Interviewer: The surface this antibody Fv covers spans helices, strands and loops, mixing aromatic side chains with charged ones. It belongs to a bacterial pyridoxamine 5'-phosphate oxidase N-terminal domain-containing protein.

The target is: MADIPAGFLDLLTQKKAFASLATIQPDGSPQVTPVWFDYTNGVIRVNTAKGRVKARNLSKGAKVALSIMDPDNAYRYIQIRGTVTNETVDGADAHIDSLAKKYIGQDTYPWRGPNETRVMYEITPSATHTMG

The starting antibody is: VH: QVQLQQSGPRLVRPSQTLSLTCAISGDSISKSGVFWSWIRQSPSRGLEWLGRTKLSDKRRDDYAVSVKSRITVNPDTSRNQFTLQLNSVTPEDTALYYCARTDSTKKKPTFAFDYWGQGTLVTVSS VL: QSALTQPASVSGSPGQSITISCTGTSSDDDDEPLFSWYQQHPDKAPKVLLYERSKRASGVSSRFSGSKSGNTASLTISGLQAEDQADYHCSSFGILIHYVFGGGTKLTVL

Structure prediction before any mutation:
């Protein structure tokens, strides 16, 4: 478990930065997508729906990486490597709503499809690297 | 009966600042869960969202990447209005400018522009 | 600079149904964007018809309906009337906090 450097904690907790989340597909090829996230109790939490490619790639034990750029300074960022240590549907609806509040100022997440199941993934950092 | 009434100059010279005002009646600029936007329309680019502001709880501003370095949307609670300030204009900023509201309250978030001002045609020319 | 693609024009006769398409760029792994539709008569501001996928705004006739398949939203106007002659705009709102509009569709009622 790696601590987030204090000088970069604002990118995870204060700013509305997107994370570029890298995952590995079953064939070994990478996928990178922008995601919303939060940082609570030393873990990064992301949310997606069942059936998505990233949901299949985020199984417990999966190795992942994130790049989080400062939205106000393109030359400032933190790289985080980590492992998926939890996945759950419990509280996943509340979690995606809390991310909507963080990123778009809404109490509810508006992009839900009919009959979808939200899943929350916890990523425990193992290494960090910073610039800026 | 929300109404948005626009005012401001219709001719602005290149390199100057375009300033427009949107006065709100039948609603409050600080109403919880409501965003106030500026949108423009031109023959070459169609409708283009420029930015928005929300006052309730914490102030929040979001700006389109294409204008982020030049734009400010300023709310004024005492006059129940908000302004567009667009710096360093060029002739490509010539457009019909609209203010608009998005009602994004907890119970009925729409994320659509449900009330629009009448429009202000702004020409950027020498 | 993602764009929403609409046909430039469509036409129909009174009483017919017509459909206007709005196609965005797709992502195979992101939540689908929210589409909304606006009607704009000449020299008037746009007026919201539909939001989200297919919810009608207050006061909008049930002749206006919406659907979405993948990255394409559709506006259908049934029982076409002369006053439906206008420009129609789609828009989307996605997770990167950006509104995108289509180029607009001119509907002519013949």
């Amino acid at each position: 478990m790696a601590d987030i450097p204090a000088g970069f904690l604002d990118l995870l907790t204060q700013k509305k930065a997107f994370a570029s989340l890298a995952t590995i597909q079953p064939d070994g090829s990478p996928q990178v997508t922008p995601v919303w996230f939060d940082y609570t109790n030393g873990v990064i939490r992301v949310n997606t729906a069942k059936g998505r490619v990233k949901a299949r790639n985020l199984s417990k034990g999966a190795k992942v990486a994130l790049s989080i750029m400062d939205p106000d300074n393109a030359y400032r960022y933190i790289q985080i490597r980590g492992t998926v240590t939890n996945e759950t549907v419990d509280g996943a609806d509340a979690h995606i709503d809390s991310l909507a509040k963080k990123y778009i100022g809404q109490d509810t997440y508006p992009w839900r499809g009919p009959n979808e199941t939200r899943v929350m993934y916890e990523i425990t950092p193992s290494a960090t690297h910073t610039m800026g | 009966q929300v109404q948005l009434q626009q005012s401001g100059p219709r001719l602005v010279r290149p390199s100057q600042t375009l300033s427009l005002t949107c006065a709100i009646s039948g609603d409050s600029i600080s109403k919880s869960g409501v965003f106030w936007s500026w949108i423009r329309q031109s023959p070459s680019r169609g409708l283009e969202w420029l930015g928005r502001t929300k006052l309730s709880d914490k102030r929040r501003d979001d700006y389109a990447v294409s204008v982020k370095s030049r734009i400010t949307v300023n709310p004024d609670t005492s006059r129940n209005q908000f302004t567009l300030q667009l710096n360093s204009v060029t002739p490509e900023d010539t457009a019909l400018y609209y203010c608009a509201r998005t009602d994004s309250t907890k119970k009925k978030p729409t994320f659509a522009f449900d009330y629009w001002g009448q429009g202000t045609l702004v020409t950027v020319s020498s | 600079q993602s764009a929403l693609t609409q046909p430039a024009s469509v036409s129909g006769s009174p009483g017919q149904s017509i459909t206007i398409s709005c196609t965005g760029t797709s992502s195979d792994d992101d939540d689908e964007p929210l589409f909304s539709w606006y009607q704009q008569h000449p020299d008037k501001a746009p007026k919201v018809l539909l939001y989200e996928r297919s919810k009608r705004a207050s006061g909008v006739s049930s002749r206006f309906s919406g659907s979405k398949s993948g990255n394409t939203a559709s506006l259908t106007i049934s029982g076409l009337q002369a006053e439906d002659q206008a420009d129609y705009h789609c828009s989307s709102f996605g997770i990167l906090i950006h509104y995108v509009f289509g180029g607009g569709t001119k509907l002519t009622v013949l």

How should we read the comparisons?

Designer: Every structure and outcome here is computed, and none is measured. Each candidate is built on the reference, the best design so far, and compared with it. Numbering runs sequentially along each chain, following no antibody scheme. Antibody residues are marked heavy or light.

Interviewer: What does heavy Ser104Asn do?

Designer: Predicted affinity is essentially unchanged. In CDR-H3, serine hydrogen-bonds to target Gln106, while asparagine rests against that same residue. The trade appears even, and the starting design remains the reference.

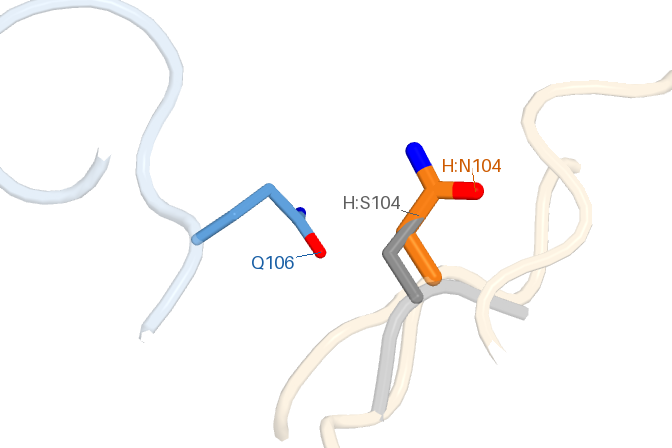
Heavy Ser104Asn beside target Gln106, with the old side chain gray, the new one orange and the target blue. Dashes in these pictures mark polar contacts in a single prediction; the text follows the consensus of the predictions, so the two can differ.

Interviewer: And light Asp31Phe?

Designer: Predicted affinity falls. This CDR-L1 aspartate forms salt bridges with target Arg52 and Arg118 and a hydrogen bond with target Tyr109. Phenylalanine can supply neither kind of bond, a likely cause, though the candidate cannot be placed reliably on the target.

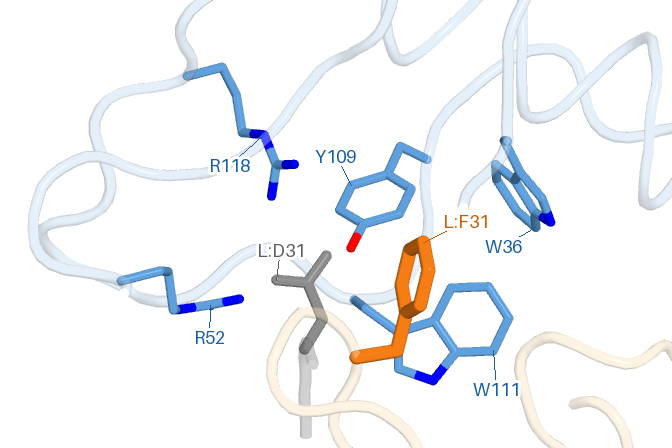
Light Asp31Phe with target Arg52, Tyr109 and Arg118.

Interviewer: What about light Asp31His?

Designer: That is also computed to be unfavorable, again with an uncertain binding geometry. Histidine can hydrogen-bond but lacks the negative charge. Both results suggest that the two target arginines favor an acid here, despite target Glu116 nearby, so aspartate stays.

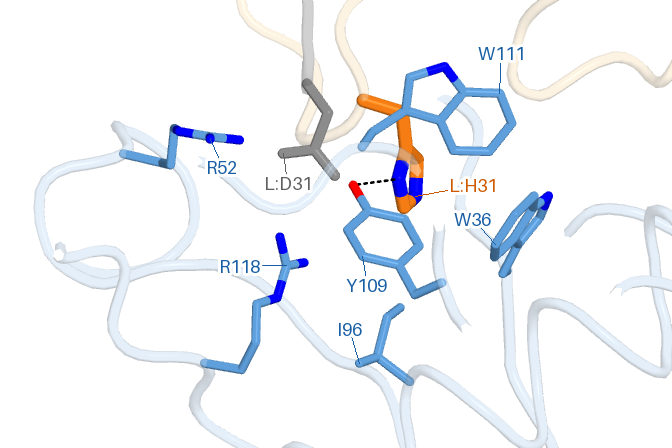
Light Asp31His with target Arg52, Tyr109 and Arg118.

Interviewer: How does heavy Lys106Tyr/light Asp29Phe fare?

Designer: Predicted affinity falls sharply. The pair removes two salt bridges, heavy Lys106 to target Asp107 and light Asp29 to target Lys54. That aspartate also hydrogen-bonds to target Gln31 and the backbone of target Val53 and Lys54. No dependable complex emerges, and the blame cannot be divided between the mutations.

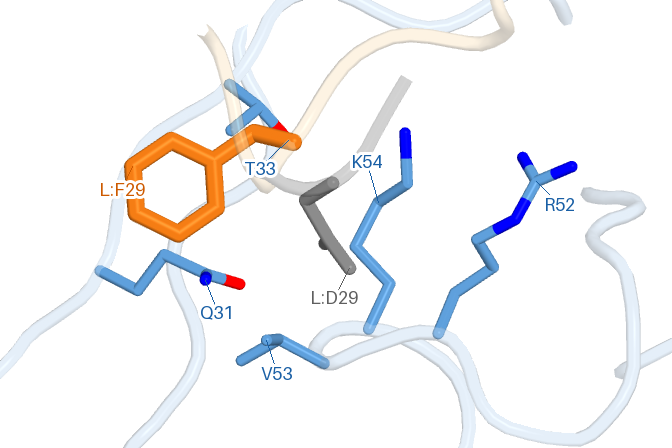
Light Asp29Phe with target Gln31, Val53 and Lys54.

Interviewer: What happens with heavy Phe111Leu/light Phe93Leu?

Designer: The pair is computed to be unfavorable. Both CDR3 rings lie against target Ile104, and the heavy one also meets target Gln106. The leucines keep contact with target Pro110 and Trp111 but reach neither of those other residues, so they probably fill the space less well.

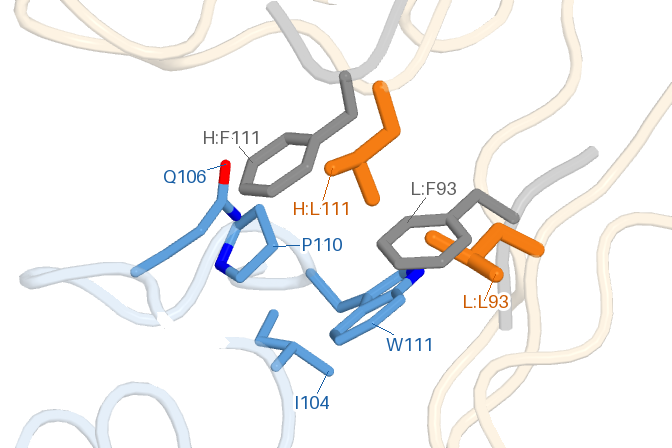
Heavy Phe111Leu/light Phe93Leu with target Ile104, Gln106, Pro110 and Trp111.

Interviewer: And light Leu34Ile?

Designer: It is computed to be neutral, so leucine stays. Either isomer sits against target Pro110 and Trp111, suggesting some tolerance of shape. Hydrogen bonds from heavy Arg52 and Ser104 disappear in the model without an evident cost.

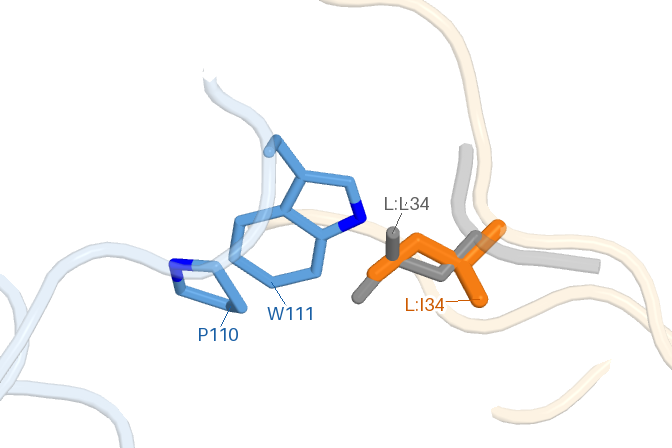
Light Leu34Ile with target Pro110 and Trp111.

Interviewer: What does heavy Arg60Phe do?

Designer: Predicted affinity rises greatly, and this becomes the reference. The CDR-H2 arginine hydrogen-bonds to the backbone of target Lys102 and Tyr103, but puts a positive charge near target Lys16. Phenylalanine gives up those bonds while still covering target Lys16, Tyr103, Ile104 and Gly105, so relief of repulsion is a plausible reason. Elsewhere, heavy Phe35 and Lys54 gain contacts with target Gly105, while some packing against target Ile104 and Phe18 is lost.

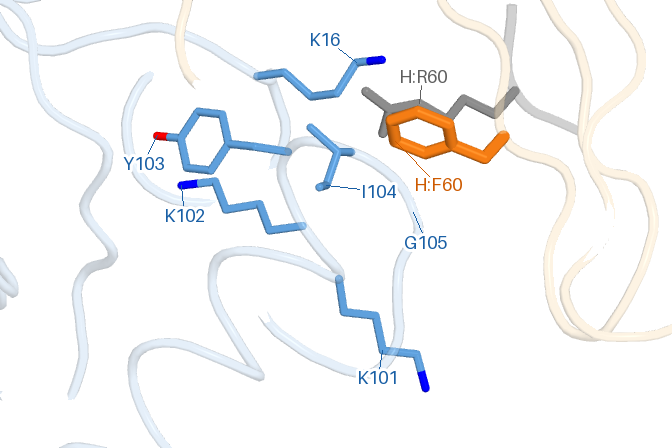
Heavy Arg60Phe with target Lys16 and Lys101 through Gly105.

Interviewer: How about light Asp28Ser/Asp30Tyr?

Designer: Predicted affinity holds level, and neither is kept. Light Asp28 has no stable partner, and serine only grazes target Arg52. Light Asp30 loses its salt bridge to target Lys54, but tyrosine lies against target Pro34 and hydrogen-bonds to its backbone. Light Asp29 also sheds some bonds, so gains and losses may cancel.

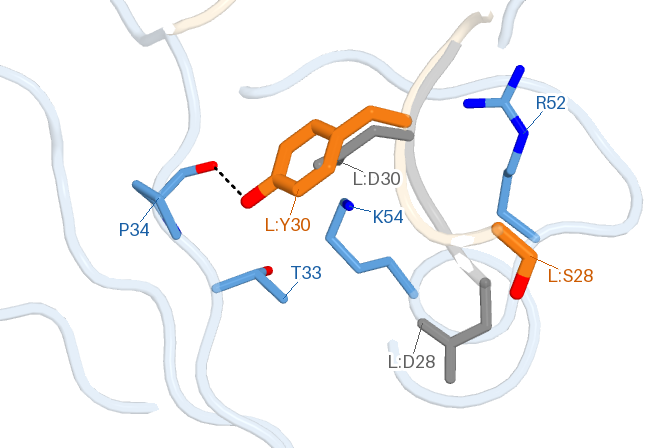
Light Asp28Ser/Asp30Tyr with target Thr33, Pro34, Arg52 and Lys54.

Interviewer: And light Ile95Glu/Leu96Ile?

Designer: That is computed to be strongly unfavorable. In CDR-L3, light Ile95 touches target Trp36, Tyr109 and Trp111, while light Leu96 meets target Phe18 and Pro34. Burying a charge among aromatic rings could be costly, but the new contacts are unresolved and glutamate is not tested alone.

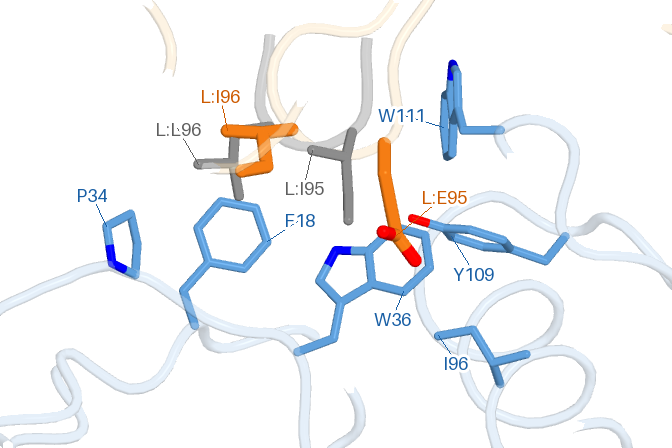
Light Ile95Glu/Leu96Ile laid onto the earlier design's pose, with target Phe18, Pro34, Trp36 and Trp111.

Interviewer: What comes of heavy Ser104Asn/light Leu96Phe?

Designer: Predicted affinity rises, and both mutations enter the reference. Phenylalanine retains leucine's contacts with target Phe18 and Pro34 and extends to target Val35 and Trp36. Asparagine both touches and hydrogen-bonds to target Gln106. Since it is neutral alone in the starting design, the larger ring probably supplies the gain.

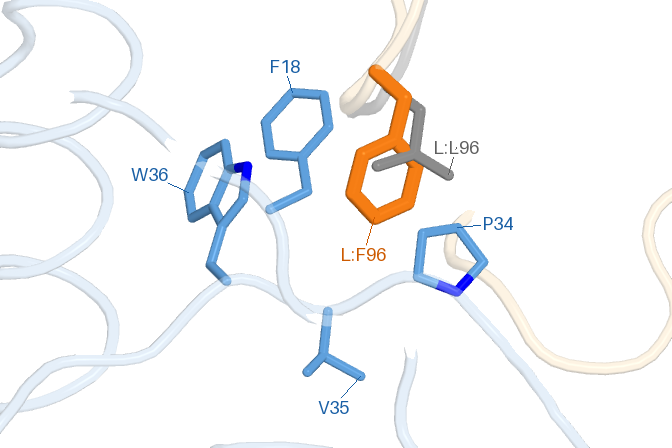
Light Leu96Phe with target Phe18, Pro34, Val35 and Trp36.

Interviewer: What about heavy Phe111Tyr?

Designer: Predicted affinity falls steeply. Phenylalanine contacts target Gln106 and Pro110, whereas tyrosine keeps only the proline. Heavy Asn104 also loses its hydrogen bond to target Gln106, while one salt bridge forms and another breaks elsewhere. The added hydroxyl seems to fit poorly here.

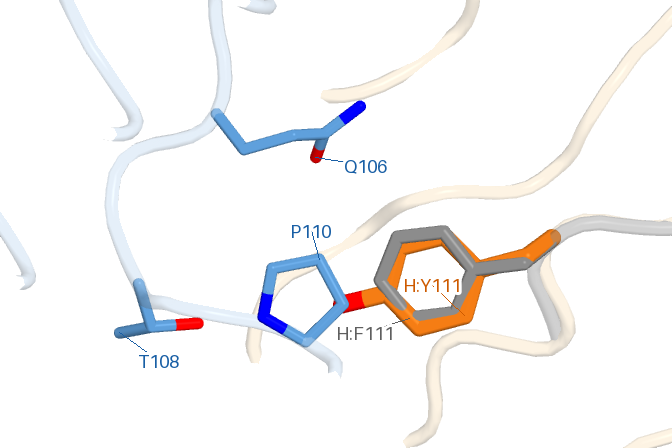
Heavy Phe111Tyr with target Gln106, Thr108 and Pro110.

Interviewer: And light Ile95Pro/His98Leu?

Designer: This pair is computed to be favorable and becomes the reference. Proline stays against target Trp36 and Trp111, drops target Tyr109 and adds a hydrogen bond from its backbone to target Trp36. Leucine only brushes target Ile104, which histidine contacts more fully. Heavy Asp62 gains a salt bridge to target Lys16. Proline may steady the loop, but neither mutation can take the credit alone.

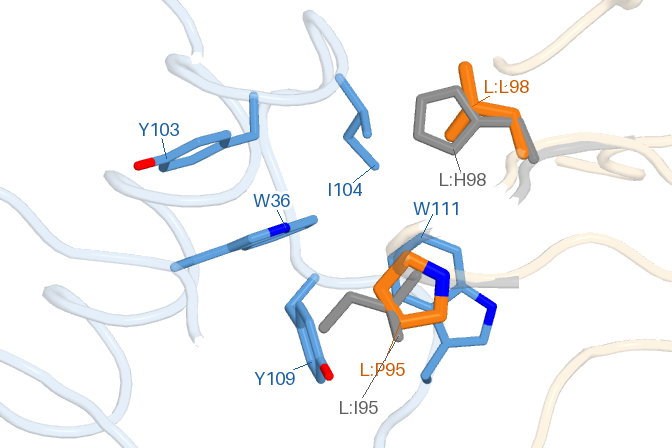
Light Ile95Pro/His98Leu with target Trp36, Ile104 and Trp111.

Interviewer: How does heavy Arg52Thr fare?

Designer: There is a large fall in predicted affinity. The CDR-H2 arginine hydrogen-bonds to the backbone of target Ile104, while threonine, probably too short, makes no lasting contact. Heavy Phe60, Asp62 and Phe111 each lose a contact too, suggesting that arginine helps seat the heavy chain.

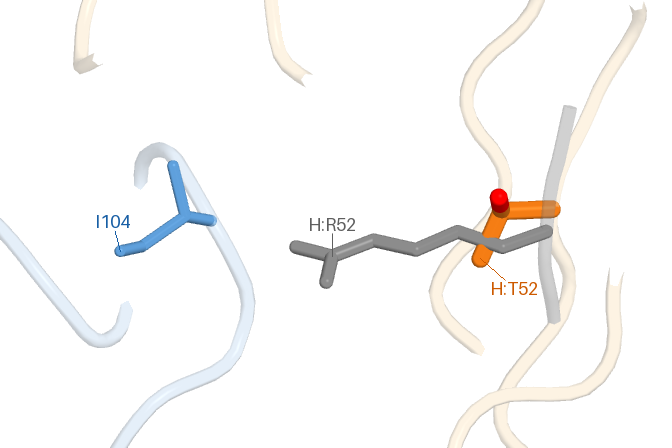
Heavy Arg52Thr with target Ile104.

Interviewer: What happens with light Asp29Ser/Gly94Ile?

Designer: It is computed to be highly unfavorable. Serine loses the aspartate's whole network around target Gln31, Val53 and Lys54. Isoleucine, like glycine, hardly meets target Trp111, but neighboring light Pro95 comes away from target Trp36. Lost polar bonds, a disturbed CDR-L3 or both could be responsible.

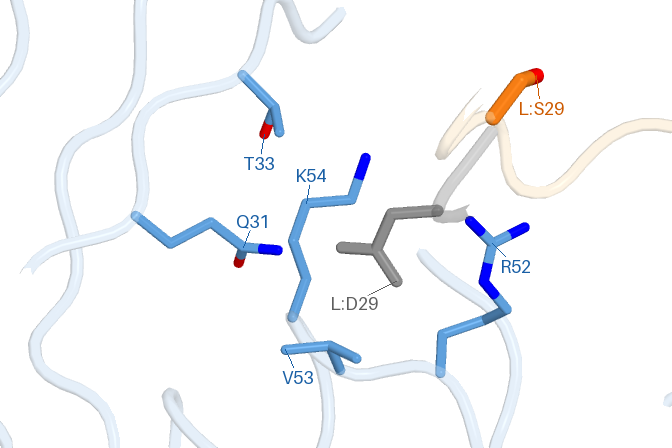
Light Asp29Ser with target Gln31, Arg52, Val53 and Lys54.

Interviewer: And light Phe93Tyr?

Designer: Predicted affinity barely moves, so phenylalanine stays. Tyrosine preserves the contacts with target Pro110 and Trp111 and adds a hydrogen bond to target Gln106. Heavy Phe111 loses contact with that glutamine, which may offset the new bond.

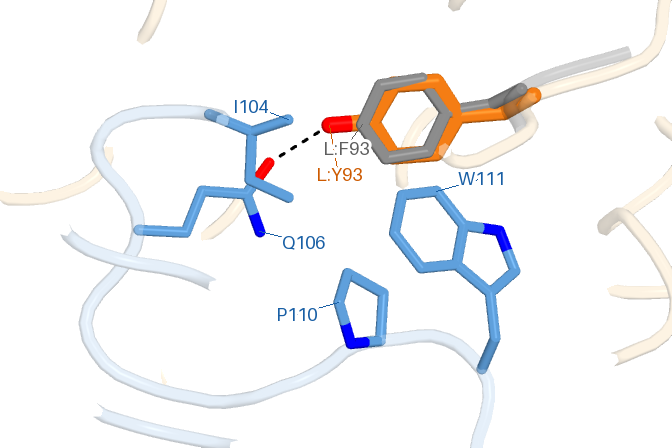
Light Phe93Tyr with target Gln106, Pro110 and Trp111.

Interviewer: What about light Leu34Arg/Pro95Gly?

Designer: Predicted affinity falls a long way, and the candidate has no trustworthy placement. Both original residues lean on target Trp111, and proline also on target Trp36. Arginine brings charge to a nonpolar contact, while glycine removes packing and frees the backbone; either might explain the loss.

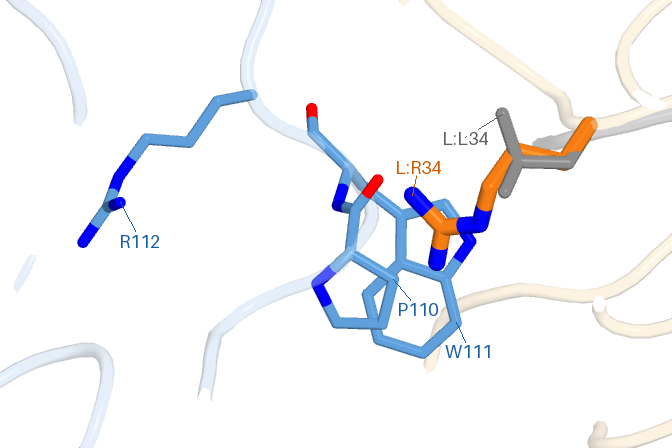
Light Leu34Arg laid onto the earlier design's pose, with target Pro110, Trp111 and Arg112.

Interviewer: Which design ranks best overall?

Designer: The one carrying heavy Arg60Phe/Ser104Asn and light Ile95Pro/Leu96Phe/His98Leu. Its predicted affinity is far above the start's, and its interface is modelled with confidence.

Its sequence is: VH: QVQLQQSGPRLVRPSQTLSLTCAISGDSISKSGVFWSWIRQSPSRGLEWLGRTKLSDKRFDDYAVSVKSRITVNPDTSRNQFTLQLNSVTPEDTALYYCARTDNTKKKPTFAFDYWGQGTLVTVSS VL: QSALTQPASVSGSPGQSITISCTGTSSDDDDEPLFSWYQQHPDKAPKVLLYERSKRASGVSSRFSGSKSGNTASLTISGLQAEDQADYHCSSFGPFILYVFGGGTKLTVL

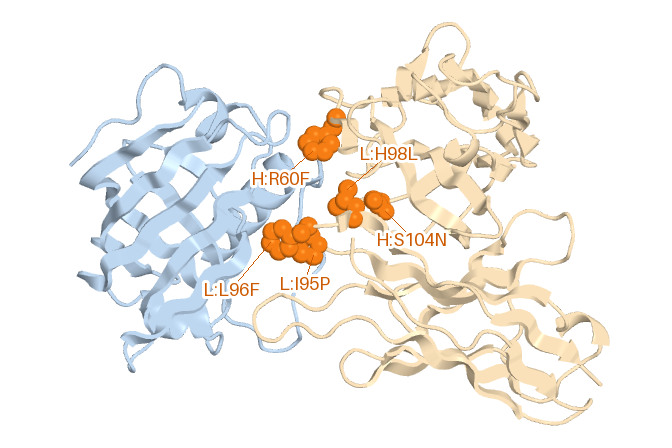
The whole final complex, with the target pale blue, the binder pale orange and side chains that differ from the start as orange spheres.

Interviewer: So what does this target want from a binder?

Designer: The predictions favor acids in CDR-L1: light Asp31 facing target Arg52 and Arg118, and light Asp29 facing target Lys54. They favor nonpolar shapes over target Phe18, Trp36 and Trp111, supplied by light Leu34, Pro95 and Phe96 and by phenylalanine or tyrosine at light position 93. Along target Lys102 to Pro110, they favor an uncharged ring at heavy position 60, the long reach of heavy Arg52, and phenylalanine at heavy position 111.

They argue against arginine at heavy position 60, a hydroxyl on heavy Phe111, shortening heavy Arg52 and removing the charge of light Asp31. On the weaker evidence of paired mutations, they also discourage replacing light Asp29, shrinking heavy Phe111 and light Phe93, or putting charge or glycine against the target's tryptophans.